User: The target is an archaeal protein of the DUF424 family.

Target sequence: MQKEKFIAWLKQFSHPVGHTIAACDLPLLGRTLTLNSNGKEISVNAGFYGGKKVTKDELIFHLKRGDFLNLIGQEVVTTAEEIGAAHKESKVFLSSENDEEVPHVQVYKMKI

Starting minibinder, 88 residues: QKKFSYKSSKRIYIRILKKLIKNLEKKGIDEDTPKKKAKEFIEFLEENKDISEEKIAILFEKLIAELNMINPEFHQIFLEVLEEEAEQ

Predicted starting complex, target first:
């Protein structure tokens, strides 16, 4: 099967303790969302999420190898849950201007 | 699931949160909400002796996600704390 379609923006950051994978659904880059728990406006910052476009297979590759994951959007979060990289219960929710629900999860693969 | 992780998980989470609070103060991050939430989580862990390691991990991840959404710099500060903890 051909996996030619891009589904997400992805950026990698290297640190002494590991790699951070920041990814968001393609339509979300640069948008302003609202955190449901406190109403704070959150920008899907291109400097943090806006690296390269990735296919689903490329996204999965990075999700499995990343030590810390920071994911925004239904596509990227659902993918992480499907492969067991993120717990469904760890999600928090953001809202778009149209009251669309946008999941967000941060994973810390702790080895301590 | 690791059987010794009770000793390393709950106490390690509290240790990590205390280091996070310290590093927030050192960096001159003046927002009180992240420190308050971290202190409340420590109190919660100290008061709830029967909470499972899995539940602690889930609640901790939700806390860190919320803190990072408040201030993106917290991610880097948190990674520095993890580095300090790993050097034990």
């Amino acid at each position: 099967m051909q996996k030619e379609k891009f589904i997400a923006w992805l950026k990698q950051f290297s640190h002494p303790v590991g790699h951070t994978i920041a990814a968001c659904d393609l339509p979300l880059l640069g948008r302003t969302l609202t955190l449901n728990s406190n109403g704070k406006e959150i920008s899907v910052n291109a400097g943090f999420y806006g690296g390269k476009k990735v296919t689903k297979d490329e996204l999965i590759f990075h999700l499995k190898r990343g030590d810390f994951l920071n994911l925004i959007g239904q596509e990227v979060v659902t993918t992480a849950e499907e492969i067991g990289a993120a717990h469904k219960e760890s999600k928090v929710f953001l809202s778009s201007e149209n009251d669309e629900e946008v999941p967000h999860v941060q994973v810390y693969k702790m080895k301590i | 699931q690791k059987k010794f992780s009770y000793k390393s998980s709950k106490r390690i989470y509290i240790r990590i949160l205390k280091k996070l609070i310290k590093n927030l103060e050192k960096k001159g991050i003046d927002e009180d909400t992240p420190k308050k939430k971290a202190k409340e989580f420590i109190e919660f862990l100290e008061e709830n002796k029967d909470i499972s390691e899995e539940k602690i991990a889930i609640l901790f991840e939700k806390l860190i996600a919320e803190l990072n959404m408040i201030n993106p710099e917290f991610h880097q500060i948190f990674l520095e704390v993890l580095e300090e903890e790993a050097e034990q």

What site does the binder cover?

Advisor: The structures and binding changes described here are computational predictions, not observations. Binder helices 3 and 4 lie against target strands carrying F68, Q106 and Y108. Helix 3 also reaches the target's helical E89 and S90, while helix 1 meets its C-terminal tail.

User: What does E73→V do to the binder?

Advisor: E73, in helix 4, has no stable contact with the target. The predicted effect is neutral. Valine makes no lasting contact either, which probably explains the result, and E73 stays.

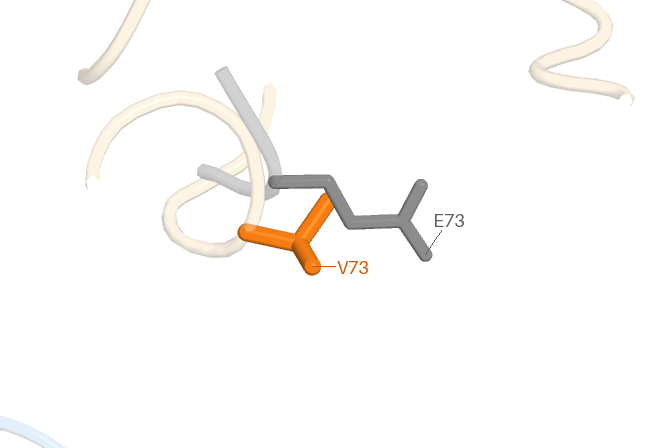
E73→V, with the old side chain gray and the new one orange; target residues, blue in other close-ups, are too distant to appear. The close-ups each come from a single predicted structure, whose polar contacts are dashed; the text follows the consensus of the predictions, so the two can differ.

User: What about E83→S?

Advisor: E83, further along helix 4, rests against target loop residues P16 and V17. The variant scores level with the parent sequence, the best design so far, and is set aside. Its pose is too uncertain to interpret.

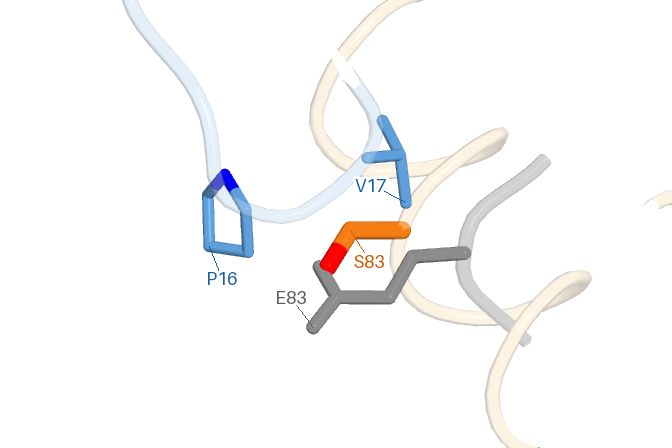
E83→S beside target P16 and V17.

User: And E61→R?

Advisor: E61, in helix 3, hydrogen-bonds to target S90. Expected affinity is about the same, so the change is not kept. The model cannot place this variant reliably, leaving arginine's contacts unknown.

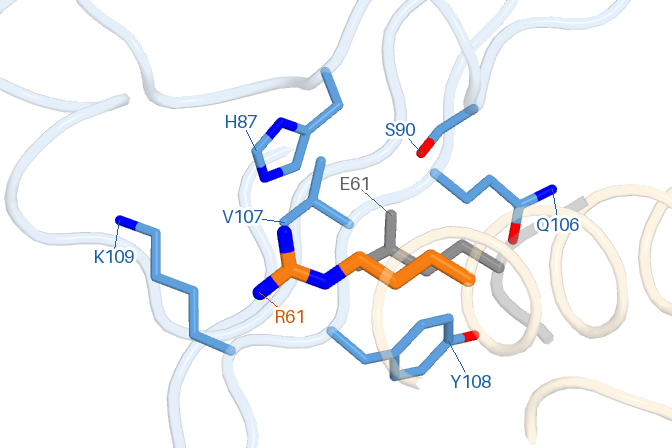
E61→R with target H87, S90 and Q106 through K109.

User: How does E61→N compare?

Advisor: It replaces the same glutamate bonded to target S90, and the modelled interface improves. The binder shifts, with N61 packing against target V107 and hydrogen-bonding to the backbone of Y108, while binder Y13 reaches target M110. A short, neutral amide probably suits this strand's backbone. N61 is carried forward.

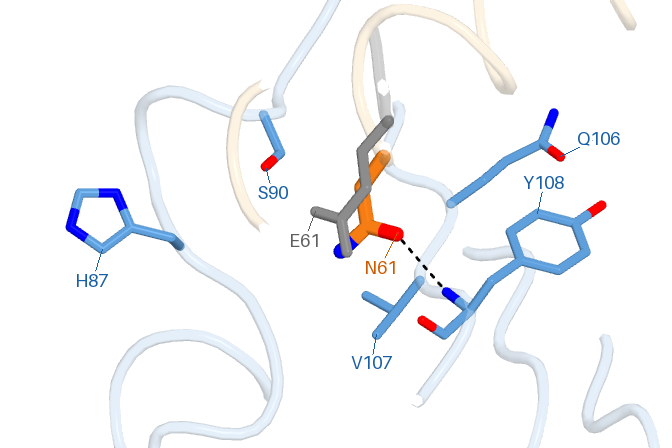
E61→N with target S90, V107 and Y108.

User: What happens with M69→L?

Advisor: M69, in helix 3, sits against target L35, I42 and H104. The change is expected to enhance affinity and is kept. Leucine touches the same residues, so the contacts alone don't explain the gain, though a less flexible side chain may settle more readily on this largely hydrophobic patch.

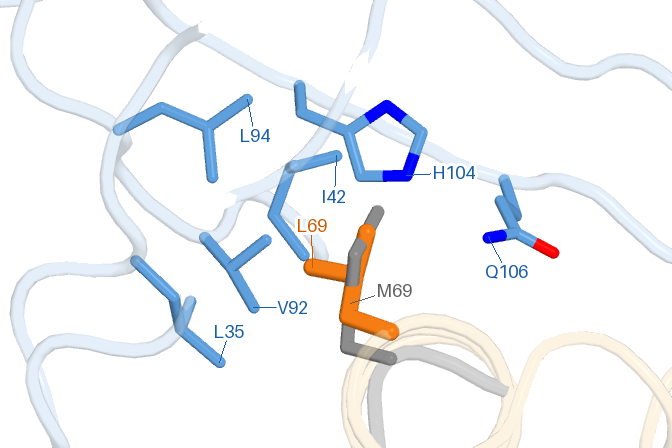
M69→L among target L35, I42 and H104.

User: And F60→M?

Advisor: F60, in helix 3, only grazes target M110. The prediction hardly moves, and phenylalanine remains. Methionine has no consistent target partner, suggesting that this marginal contact contributes little.

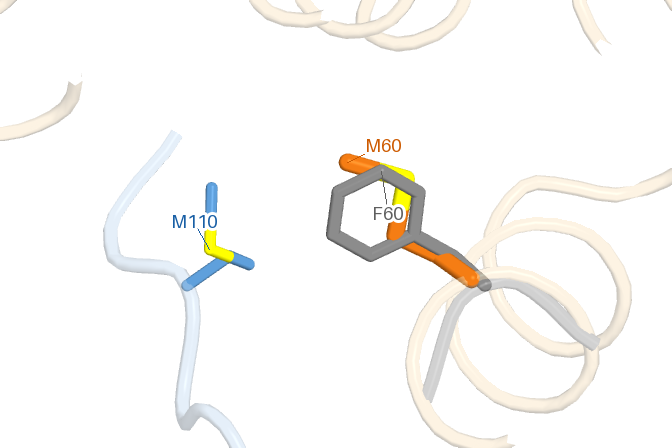
F60→M near target M110.

User: What does S8→P do?

Advisor: S8 lies in the loop before helix 1, without a steady hold on the target. The predicted effect is positive, and P8 joins the parent sequence. Proline packs against target M110, as does binder I16, and binder E85 meets target I112. Binder K62 and H75 lose contact with target V92 and Y108, respectively. The proline ring may stiffen the loop while offering the tail a nonpolar surface.

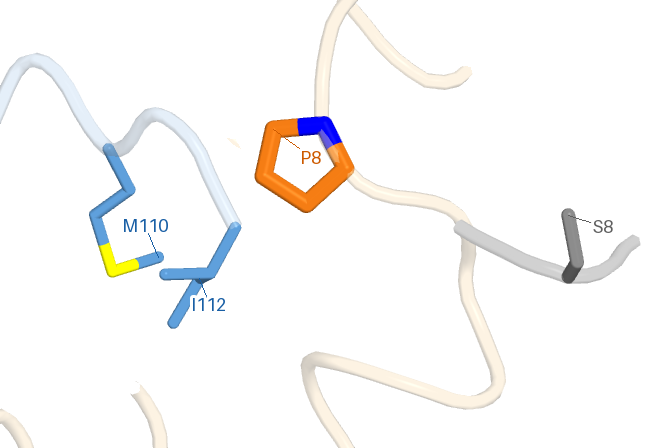
S8→P near target M110 and I112, with the old binder overlaid on the new pose.

User: How about I12→Y?

Advisor: I12, in helix 1, touches target I112. This variant scores below the parent sequence and is dropped. Tyrosine instead contacts target M110 and hydrogen-bonds to the backbone of K111. Target I112 gains binder P8 as a partner but loses E85. A compact aliphatic side chain may fit the tail better, even without a hydrogen bond.

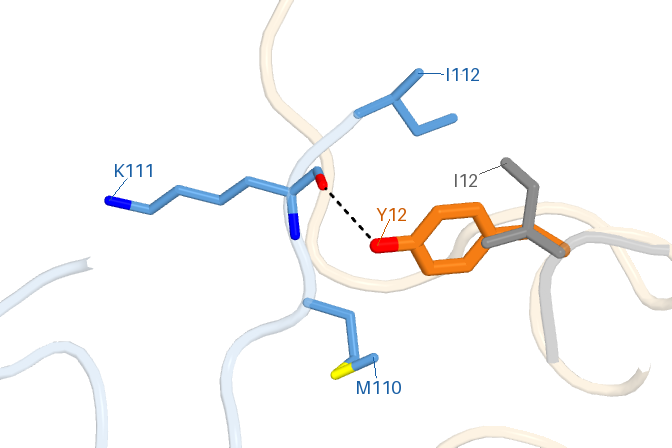
I12→Y with target M110, K111 and I112.

User: And its neighbor, Y13→H?

Advisor: Y13 leans on target M110 from helix 1. Predicted binding is essentially unchanged, so tyrosine stays. Histidine makes no persistent contact, suggesting that the interaction is dispensable in this parent sequence.

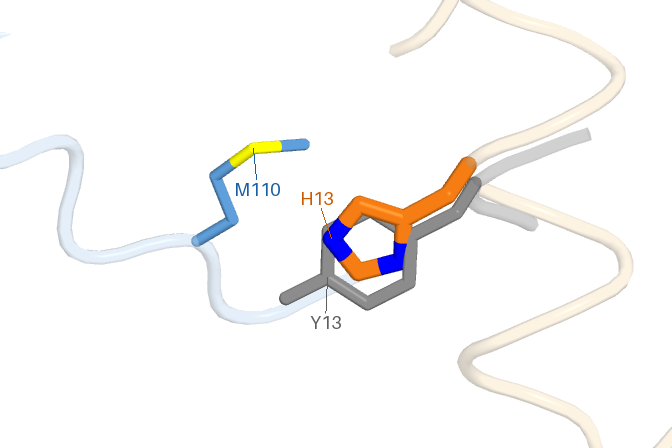
Y13→H beside target M110.

User: What about I58→S?

Advisor: I58, in helix 3, packs against target H87 and E89 and has a backbone hydrogen bond to S90. The modelled interface deteriorates sharply, and the change is rejected. Serine retains the H87 contact and backbone bond, but trades packing on E89 for a hydrogen bond. Lost bulk is the likely cost, despite new contacts from binder K55 and H75.

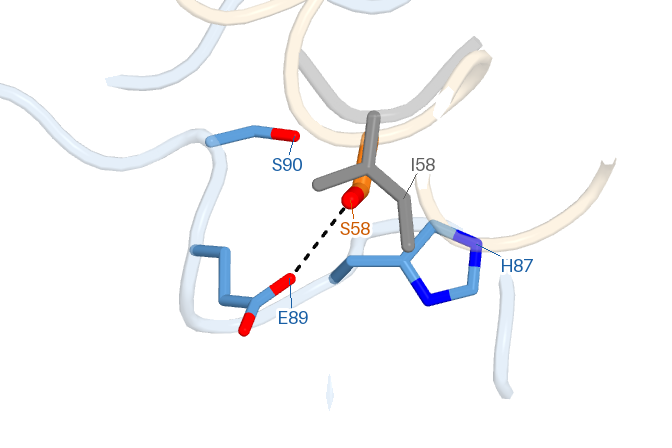
I58→S with target H87, E89 and S90.

User: And K62→S?

Advisor: K62, one helical turn along, lies against target S90. The change is expected to reduce affinity greatly, so lysine stays. Serine still touches S90, but binder Y13, I16 and F60 all lose target M110. Although binder L82 picks up M110 and H75 regains target Y108, the shorter side chain may unsettle how the binder sits against the tail.

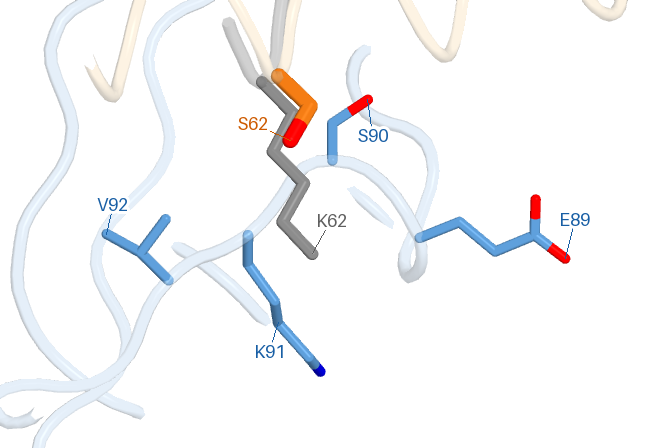
K62→S beside target E89 through V92.

User: What does I58→R do?

Advisor: It replaces the isoleucine lying against target H87 and E89. The variant scores above the parent sequence and takes its place. Arginine preserves that packing and the backbone bond to target S90, and adds a salt bridge to E89, which binder K55 now touches too. Its long side chain plausibly supplies the bulk that serine lacks, with possible help from the charge.

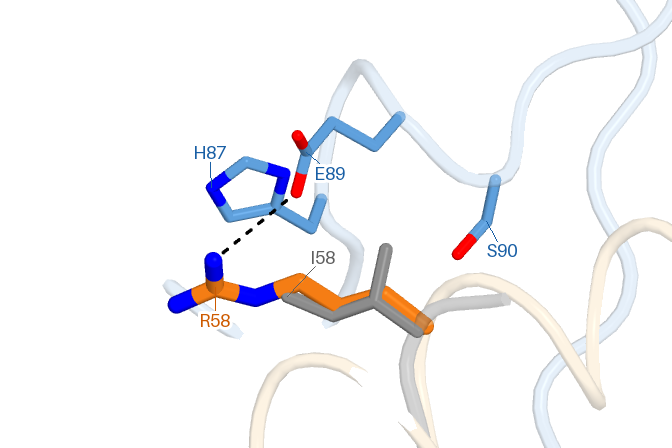
I58→R with target H87, E89 and S90.

User: How does I64→M fare?

Advisor: I64, in helix 3, contacts target Y108. The modelled interface improves, and M64 is retained. Methionine keeps that contact, binder F60 joins it on Y108, and binder H75 gains a hydrogen bond to target T20 and packing against F68. An unbranched side chain may let its neighbors settle around the tyrosine ring.

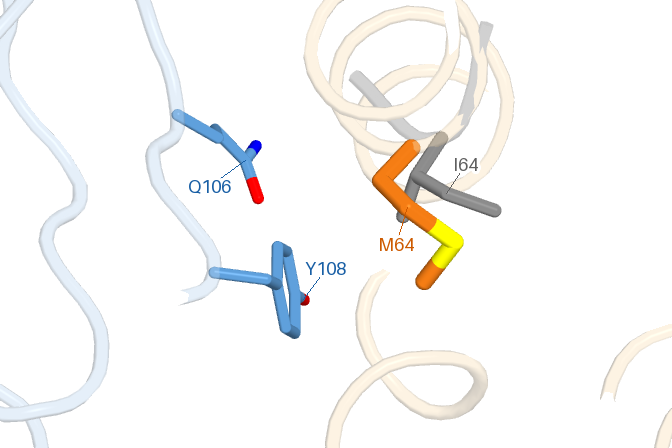
I64→M beside target Q106 and Y108.

User: And K2→D?

Advisor: K2, in the N-terminal loop, has no regular target partner. Reversing its charge leaves expected affinity much the same. Aspartate is likewise unengaged, which is probably why, and K2 stays.

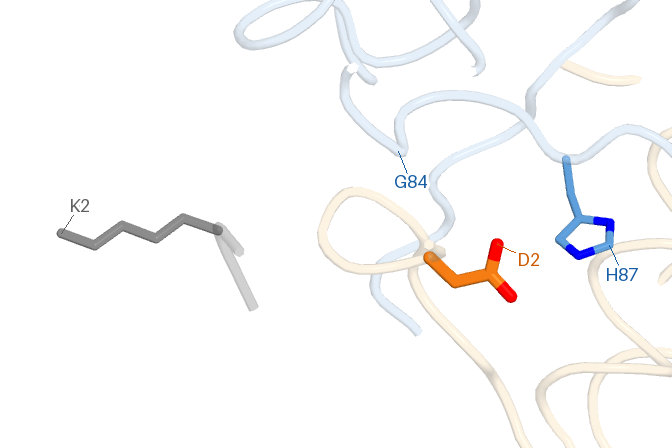
K2→D with target G84 and H87, the old binder superimposed on the new pose.

User: What does Y13→H do in the current parent sequence?

Advisor: Y13 now only brushes target M110. This time the predicted effect is negative, so tyrosine is retained. Histidine does pack against M110, leaving the loss unexplained by contacts. The effect of a change evidently can depend on the surrounding sequence.

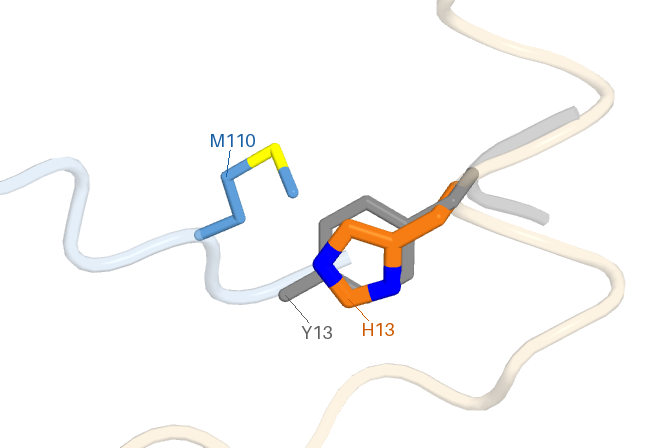
Y13→H near target M110.

User: What about the reversal R58→I?

Advisor: R58 packs against target H87 and E89 and forms a salt bridge with the latter. The variant scores about level, and arginine stays. Isoleucine keeps the packing and the backbone bond to target S90, while the salt bridge and binder K55's contact with E89 disappear. Taken with serine's result, this suggests that bulk matters more consistently here than charge.

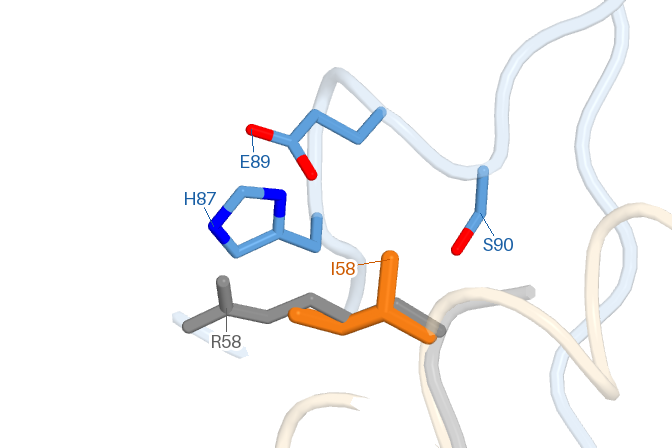
R58→I with target H87, E89 and S90.

User: And K3→N?

Advisor: K3, in the N-terminal loop, makes no sustained target contact. The predicted effect is negligible, and lysine remains. Asparagine finds no partner either, so the position probably lies outside the interface.

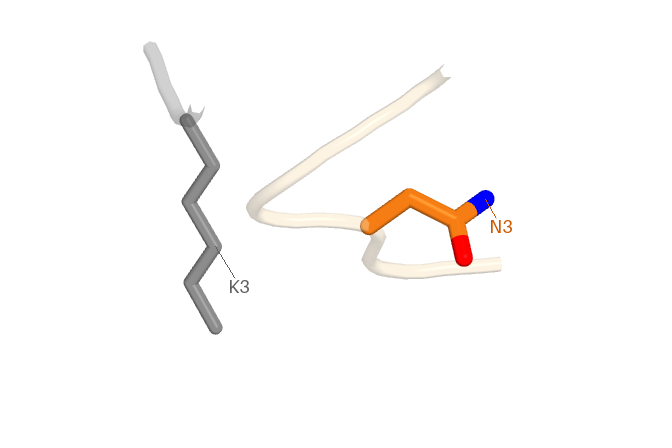
K3→N, with the old binder overlaid on the new pose and no target residue near enough to draw.

User: Which design is best overall?

Advisor: The one carrying S8→P + I58→R + E61→N + I64→M + M69→L. It scores far above the starting design, and its interface is predicted with confidence.

Its sequence: QKKFSYKPSKRIYIRILKKLIKNLEKKGIDEDTPKKKAKEFIEFLEENKDISEEKIARLFNKLMAELNLINPEFHQIFLEVLEEEAEQ

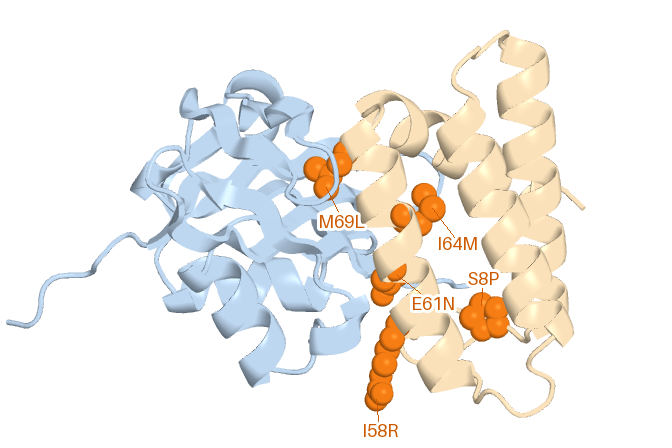
The final complex, with the target pale blue, the binder pale orange and side chains that differ from the start as orange spheres.

User: What does this target want from a binder?

Advisor: The predictions favor an interface centered on helix 3. Against the target's strands, they prefer a short amide at binder position 61 for the backbone of Y108, methionine at 64 to pack on that tyrosine, and leucine at 69 for I42 and H104. Near target E89 and S90, they favor substantial side chains: arginine or isoleucine at 58, and lysine at 62.

The target's tail appears to suit nonpolar partners, with binder P8 on M110 and I12 on I112. Binder N68 and H75 hydrogen-bond to target Y108, while binder F78, L79 and L82 add hydrophobic packing, though no variant tests these five positions.

The predictions argue most strongly against shrinking 58 or 62 to serine, and also against tyrosine at 12 and, in the final background, histidine at 13. Extra hydrogen bonds do not reliably help when they come at the expense of existing packing.